Nanobody swaps against a PilT domain protein

The starting design was a 116-residue nanobody (VHH) that could not be placed with any confidence on its target, a PilT domain protein from Spirochaetota. All structures and effects on binding described here came from a prediction model, so they are plausible guesses and not measurements.

Target sequence: MTDKIIFLDTNILVYANDNAYPEKQKIARNYIREVIITGNGYISTQVLAEFWVTVTQKLPTCLSQDLAREQISLFSNFHIIPVEYPTILEAIRLQERYQISFWDAQIIASALQVNATVLLTEDLQHGLSINSITIQNPFL

Starting nanobody: QLQLVESGGGLVQAGGSMRLSCAASGSISNYAIGWHRQAPGKQRELVAAIYDEDTYYDDSVKGRFTISRDNTKNTVYLQMNSLKVEDTAVYYCARVQNYNSNRGYWGQGTQVTVSS

Modelled complex:
């Protein structure tokens, strides 16, 4: 556990706050706590921005801004990686190579920057390897 | 910015006990807080951590060390029992995310020396 670097995609954090999917919510919350306690959990500023927009504007029952701010504060227990110019260049290369959305490619670029071995997400094929990163869907 | 100050270290004979304290400048209820240690010539390592209702212990201290917190006093404790000479180190209290970062906040630490 402590020797794995784990990067979390936005949907994991969103499910932890989505009452419409109580089973996935429970799984996401447990995973988040487990990853945080190891000190090896990473997210990016892209994840934070996407989380904010999604939970305040796009869920069936949106969070209030106060509750969403509280969640952003709790996510400071992750290592937070900024998206920078080189991250974007790498995302463009990954998008072309793997034929994925730019936004997925930018998540992967951030995960590569920190040498993550696991990317937790629902949105990509479970078990897929991209360079040294294994995609893991925790809801399967 | 949350500041964490360590205290409680000193000299103790092998087999003895010691309690370390980590006083925080503000609320700790939402933070993962850990005790780390660095022996001379070695890298800093996470020894124990507490987050919400969960605790973590490194295998080298499991069963001998207990981490706890008092949210009303904004303090995290490390109870160290059955101390060994290899537990000799400077002990640091810090947010768990600092474990993997040179840029994390680290205080002065508190020296624990275990003599045989």

Residues are numbered sequentially along each chain, not by an antibody scheme. Every swap was made in the binder, and each mutant was built on and compared with the best design so far, the incumbent.

1. Asn100→Val, in CDR3, left predicted affinity about where it was. The swap replaced a polar amide with a small hydrophobic branch, but neither version had a reliable pose from which to read contacts. The starting design remained the incumbent.

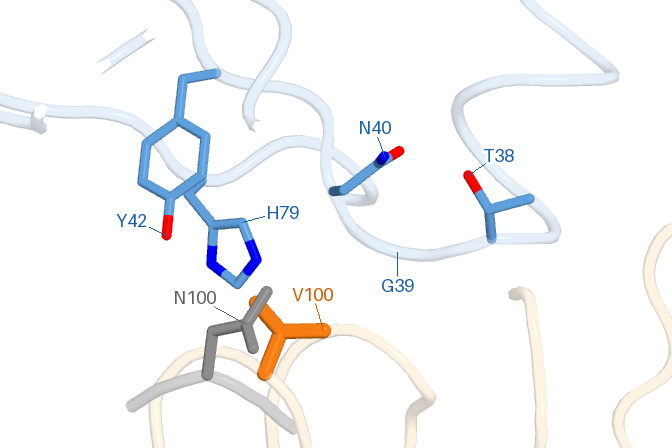
Asn100→Val, with the old side chain in gray, the new one in orange, and target Thr38, Gly39, Asn40, Tyr42 and His79 in blue. The close-ups each come from a single predicted structure, whose polar contacts are dashed; the discussion ignores those that don't recur across predictions.

2. With Ala32→Ser + Val96→Tyr, predicted affinity fell. The mutant added a hydroxyl in CDR1 and a large ring in CDR3. Its placement was still uncertain, so no contact could explain the drop, and both swaps were discarded.

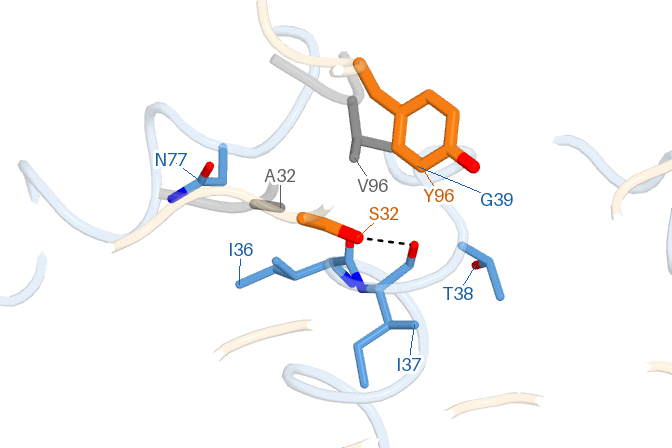
Ala32→Ser + Val96→Tyr, shown with target Ile36, Ile37, Thr38, Gly39 and Asn77.

3. Tyr56→Lys + Gln97→Tyr raised predicted affinity, and a credible pose emerged. In CDR2, Lys56 formed a salt bridge with target Asp3, lay against target Ile37 and Thr38, and hydrogen-bonded to the threonine. In CDR3, the Tyr97 ring rested on target Phe78 and His79. A long, amine-tipped chain plausibly suited the first, mixed patch and a ring the second, though their contributions could not be separated. Both swaps were carried forward.

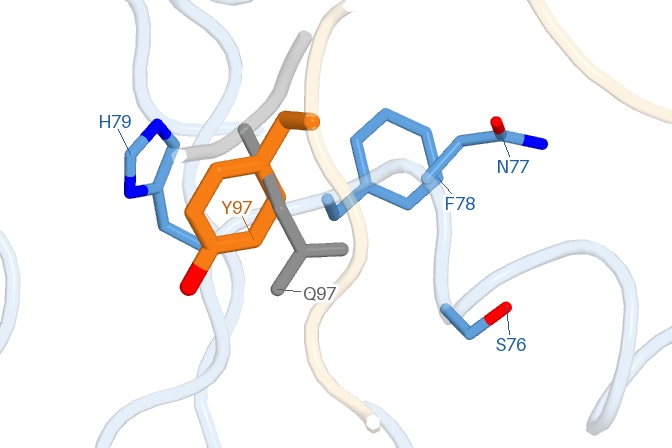
Gln97→Tyr, with target Ser76, Asn77, Phe78 and His79.

4. After Tyr31→Leu in CDR1, predicted affinity rose. The tyrosine had only grazed target Ser73, Ser76 and Asn77, and leucine was similarly peripheral to the latter two. Elsewhere, binder Arg95 gained a hydrogen bond to the target Ser76 backbone. Binder Ala32 lost its packing on target Ile36, binder Lys56 its salt bridge, and binder Tyr99 its backbone bond with target Ser76. The smaller residue may have let the loops settle differently, since its own contacts did not explain the gain. Leu31 joined the incumbent.

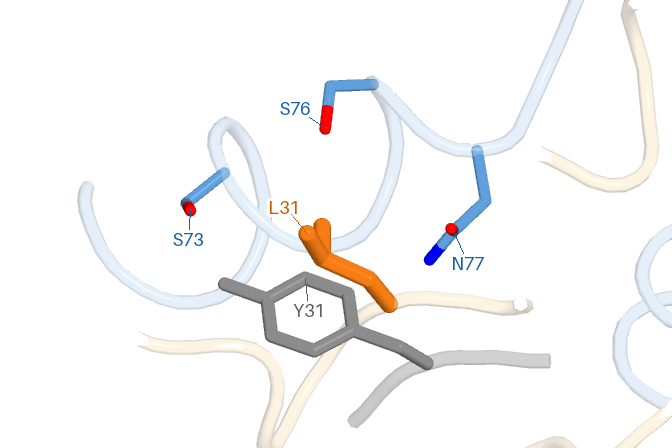
Tyr31→Leu, with target Ser73, Ser76 and Asn77.

5. Ala32→Ser + Tyr97→Leu made no clear difference to predicted affinity. Ser32 kept alanine's backbone hydrogen bond to target Asn77, while also touching target Ile36 and bonding to its backbone. Leu97 covered target Asn77 and His79 as tyrosine had, and its backbone added a bond to the histidine. A ring at position 97 therefore seemed dispensable, at least alongside Ser32. Neither swap was kept.

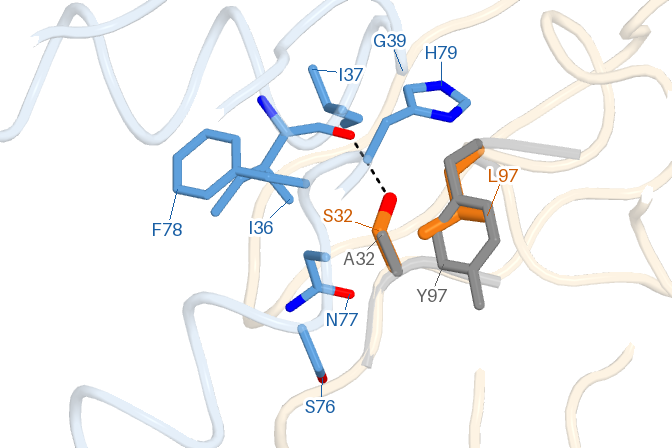
Ala32→Ser + Tyr97→Leu, with target residues including Ile36, Asn77 and His79.

6. Asp54→Ser, in CDR2, held predicted affinity level. Aspartate had formed a salt bridge with target Arg33, whereas serine hardly reached that residue or target Ile37. Binder Lys56 lost its hydrogen bond to target Thr38, and binder Asn100 gained one to target Asn40. The salt bridge was apparently expendable here, or its loss was offset. The incumbent retained Asp54.

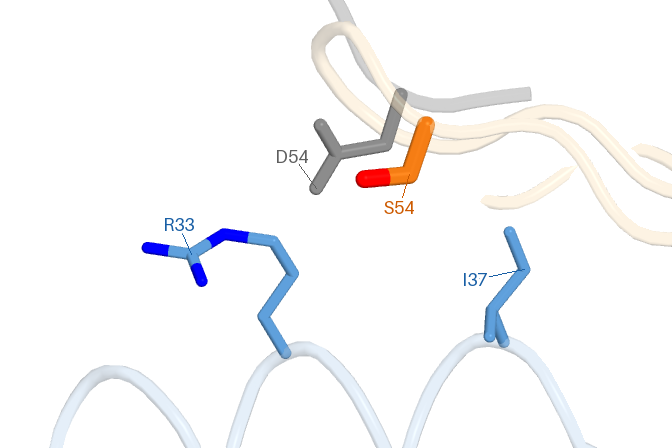
Asp54→Ser, with target Arg33 and Ile37.

7. Arg95→Asn, in CDR3, sent predicted affinity down sharply. Arginine had hydrogen-bonded to target Ser76 and Asn77, including the serine's backbone, while asparagine made no lasting contact. The short amide probably could not span the distance covered by arginine's long chain and guanidinium group, and nothing replaced the lost bonds. Arg95 stayed.

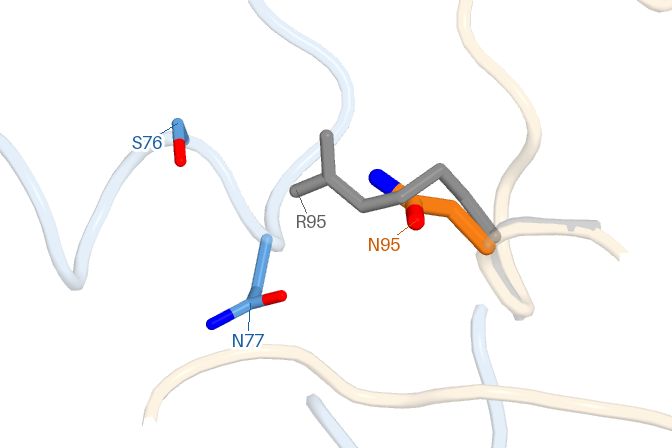
Arg95→Asn, with target Ser76 and Asn77.

8. Tyr97→Lys brought a rise in predicted affinity. Lysine preserved the packing against target Asn77 and His79 and added hydrogen bonds to the backbone of target Ser76 and Phe78. Its own backbone bonded to target His79, and binder Asn100 gained a bond to the target Gly39 backbone. A target helix ends around Asn77, and exposed carbonyl oxygens at such a site would plausibly welcome a positive amine on a flexible stalk. This mutant became the incumbent.

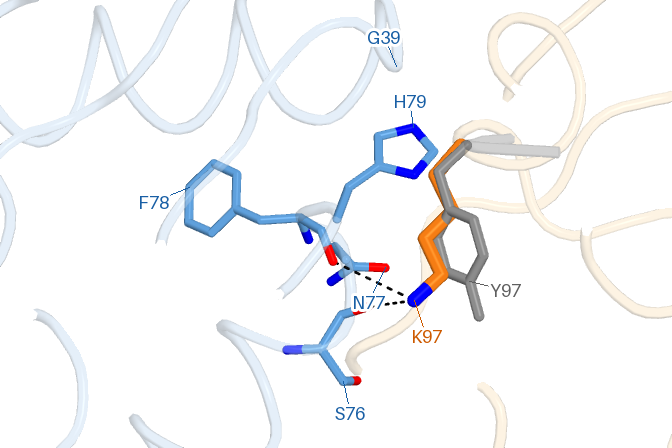
Tyr97→Lys, with target Gly39 and Ser76 through His79.

9. With Asp54→Tyr + Lys97→Glu, predicted affinity fell steeply. Tyr54 leaned on target Arg33 without pairing with its charge, and binder Asp52 lost its salt bridge to that arginine too. Glu97 held on to target His79 but gave up the bonds to the target Ser76 and Phe78 backbone, as expected of a carboxylate that cannot donate to carbonyls. Two patches were disturbed together, so the cost of each was unknown. The mutant was dropped.

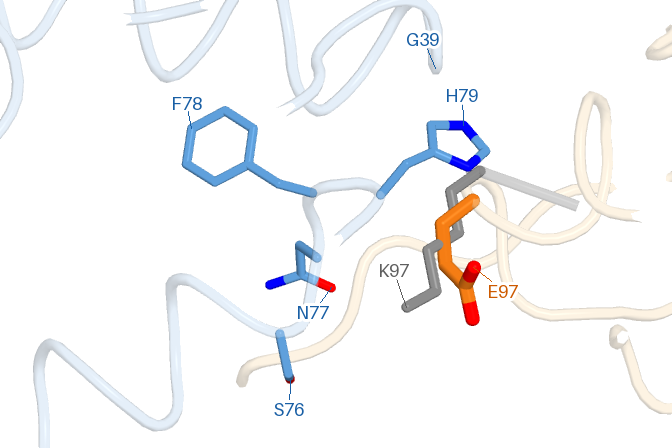
Lys97→Glu, with target Gly39, Ser76, Asn77, Phe78 and His79.

10. Asn30→Asp + Asp54→Asn lowered predicted affinity. In CDR1, residue 30 kept its bond to target Asn77, which ran through the binder backbone. Neutral Asn54 merely brushed target Arg33 and Ile37, and the arginine lost its salt bridges to both binder positions 52 and 54. Binder Asn100 also let go of target Gly39. These losses or the new charge at position 30 could have been responsible, and the incumbent stood.

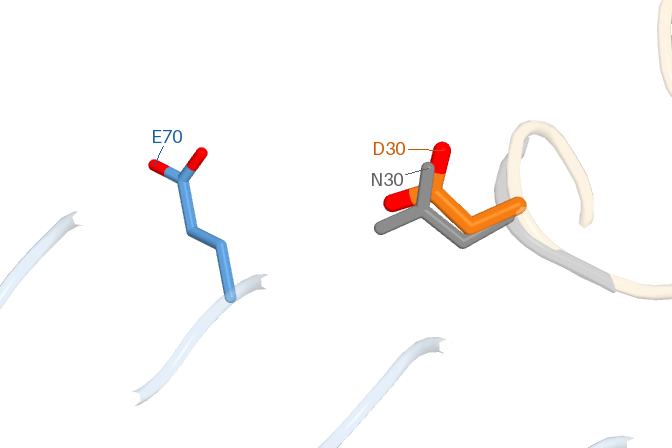
Asn30→Asp, with target Glu70.

11. Tyr51→Phe, in CDR2, left predicted affinity essentially unchanged. Phenylalanine sat on target Arg33, Ile36 and Ile37 just as tyrosine had, and both it and binder Asn30 picked up contact with target Leu74. This suggested that the ring did the work on this largely nonpolar surface and the hydroxyl mattered little. Tyr51 was retained.

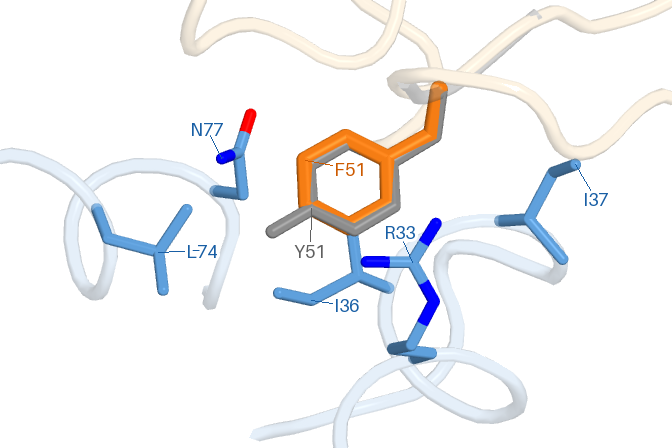
Tyr51→Phe, with target Arg33, Ile36, Ile37, Leu74 and Asn77.

12. For Asn30→Arg + Arg95→Tyr, predicted affinity roughly matched the incumbent's. Tyr95 made no stable contact, forfeiting arginine's bonds to target Ser76 and Asn77. Arg30 kept the backbone bond to target Asn77 and reached target Glu70, packing against it and forming a salt bridge. The backbone of binder Asn100 also bonded to target Tyr42. The new contacts may have repaid the loss of Arg95, or tyrosine may have been better tolerated there than asparagine. The pair was not adopted.

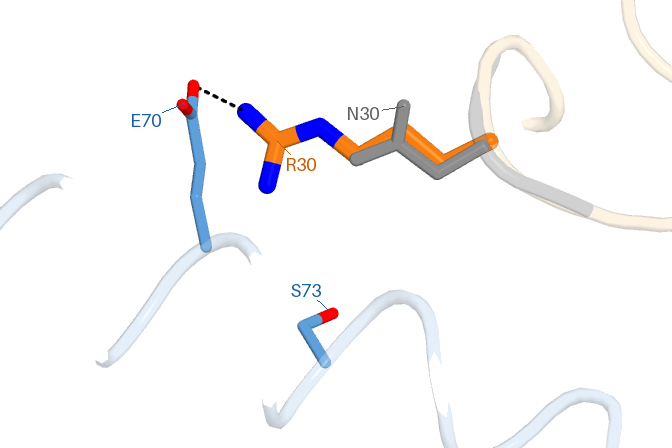
Asn30→Arg, with target Glu70 and Ser73.

13. Ala49→Ile + Asp54→Glu, both in CDR2, produced a fall in predicted affinity. Ile49 pressed against target Ile37, which alanine had scarcely reached, and Glu54 lay along target Arg33 with the salt bridge intact. Binder Asn30 gained contact with target Leu74, while binder Asn100 lost its bond to target Gly39. The contacts gave no clear reason for the decline, and both swaps were set aside.

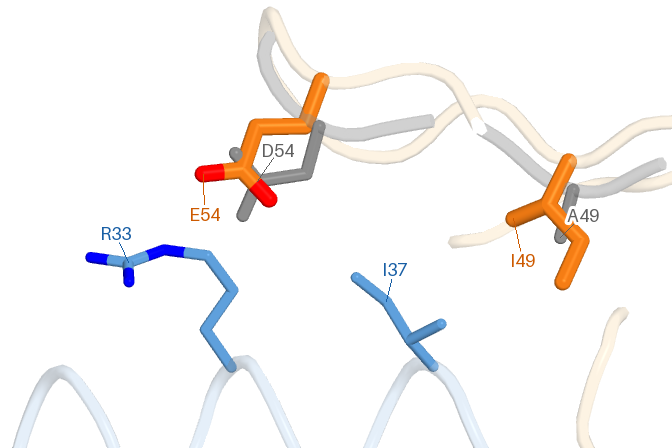
Ala49→Ile + Asp54→Glu, with target Arg33 and Ile37.

14. After Asp54→Gly, predicted affinity fell a long way, and the binder could no longer be placed reliably. Losing the salt bridge to target Arg33 was unlikely to be the whole cause, because serine had lost it without penalty. Glycine may instead have made CDR2 too flexible to hold its shape. Asp54 stayed.

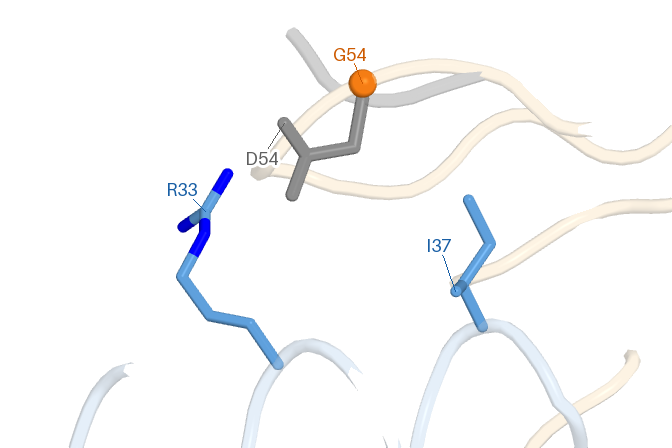
Asp54→Gly, laid onto the incumbent's pose, with target Arg33 and Ile37.

15. Lys97→Asn reduced predicted affinity. Asparagine still hydrogen-bonded to the target backbone at Ser76, Asn77 and Phe78 and lay against target residues 77 to 79. However, the bond from its own backbone to target His79 was gone, as was that from binder Asn100 to target Gly39. A neutral donor thus appeared to be an incomplete substitute for lysine's charge or reach, and the swap was discarded.

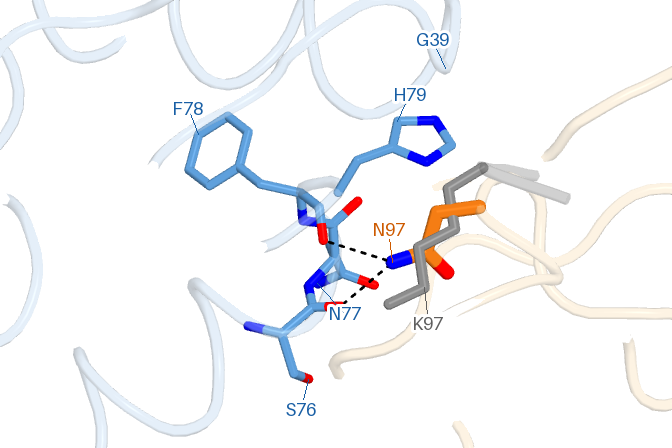
Lys97→Asn, with target Gly39 and Ser76 through His79.

16. Lys97→Gly caused a large fall in predicted affinity. Lysine's packing and hydrogen bonds gave way to only a backbone-to-backbone bond with target Asn77, and binder Asn100 again lost target Gly39. Binder Ala32, Arg95 and Val96 gained packing on target Asn77, Ser76 and Gly39, respectively. That apparently could not make up for the missing side chain and perhaps a looser CDR3. Lys97 stayed.

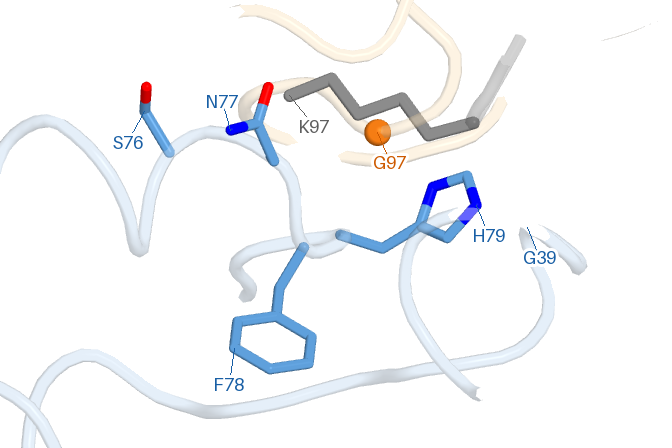
Lys97→Gly, with target Gly39, Ser76, Asn77, Phe78 and His79.

17. With Val96→Tyr, in CDR3, predicted affinity fell sharply. Valine had only skimmed target residues 36 to 39, whereas tyrosine packed against target Ile37 and Gly39 and bonded to the backbone of target Ile37 and Thr38. Binder Asp54 and Lys56 gained contacts on that stretch too. Meanwhile, binder Tyr51 came off target Ile37, and binder Lys97 and Asn100 lost their respective hydrogen bonds to target His79 and Gly39. The bulky ring probably made room for itself by displacing more useful neighbours. The incumbent was unchanged.

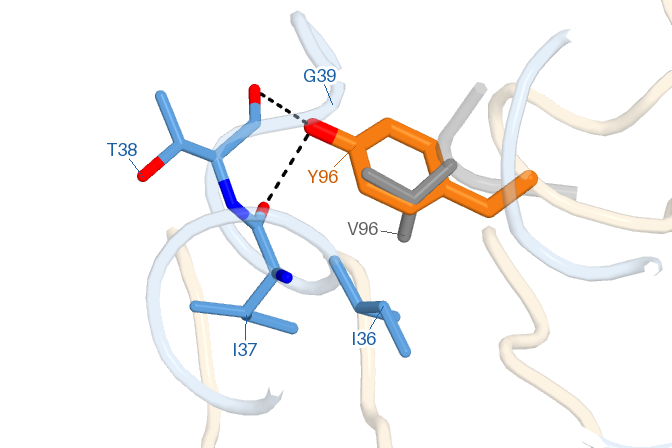
Val96→Tyr, with target Ile36, Ile37, Thr38 and Gly39.

The best design overall was mutant 8, which differed from the start by Tyr31→Leu + Tyr56→Lys + Gln97→Lys. Its predicted affinity was far above that of the starting design, and its interface was modelled with moderate confidence.

Final nanobody: QLQLVESGGGLVQAGGSMRLSCAASGSISNLAIGWHRQAPGKQRELVAAIYDEDTKYDDSVKGRFTISRDNTKNTVYLQMNSLKVEDTAVYYCARVKNYNSNRGYWGQGTQVTVSS

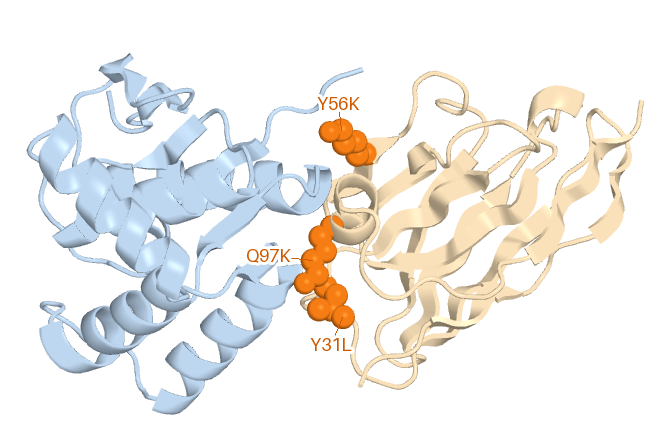
The whole final complex, with the target in pale blue, the binder in pale orange, and the changed side chains Leu31, Lys56 and Lys97 as orange spheres.

The predictions favored a binder that engaged two target patches. At target Ser76 to His79, they preferred long, positively charged hydrogen-bond donors: lysine at binder position 97 and arginine at 95. The arginine was replaced without cost only when Tyr95 came with Arg30, which reached target Glu70. The backbones of binder residues 30 and 32 held target Asn77, and between them leucine did better than tyrosine.

At target Arg33 to Gly39, the modelled interface used an aromatic ring at binder position 51, with tyrosine and phenylalanine serving equally. Binder Asp52 and Asp54 paired with target Arg33, although serine was tolerated at 54. Binder Lys56, never tested alone, lay on target Ile37 and bonded to target Thr38, while binder Asn100 bonded to the target backbone at Thr38 and Gly39.

The predictions argued against glycine at binder positions 54 or 97, a short amide at 95 or 97, a bulky ring at 96 and, less certainly, an acid at 97. They favored keeping these two patches engaged together over simply adding contacts.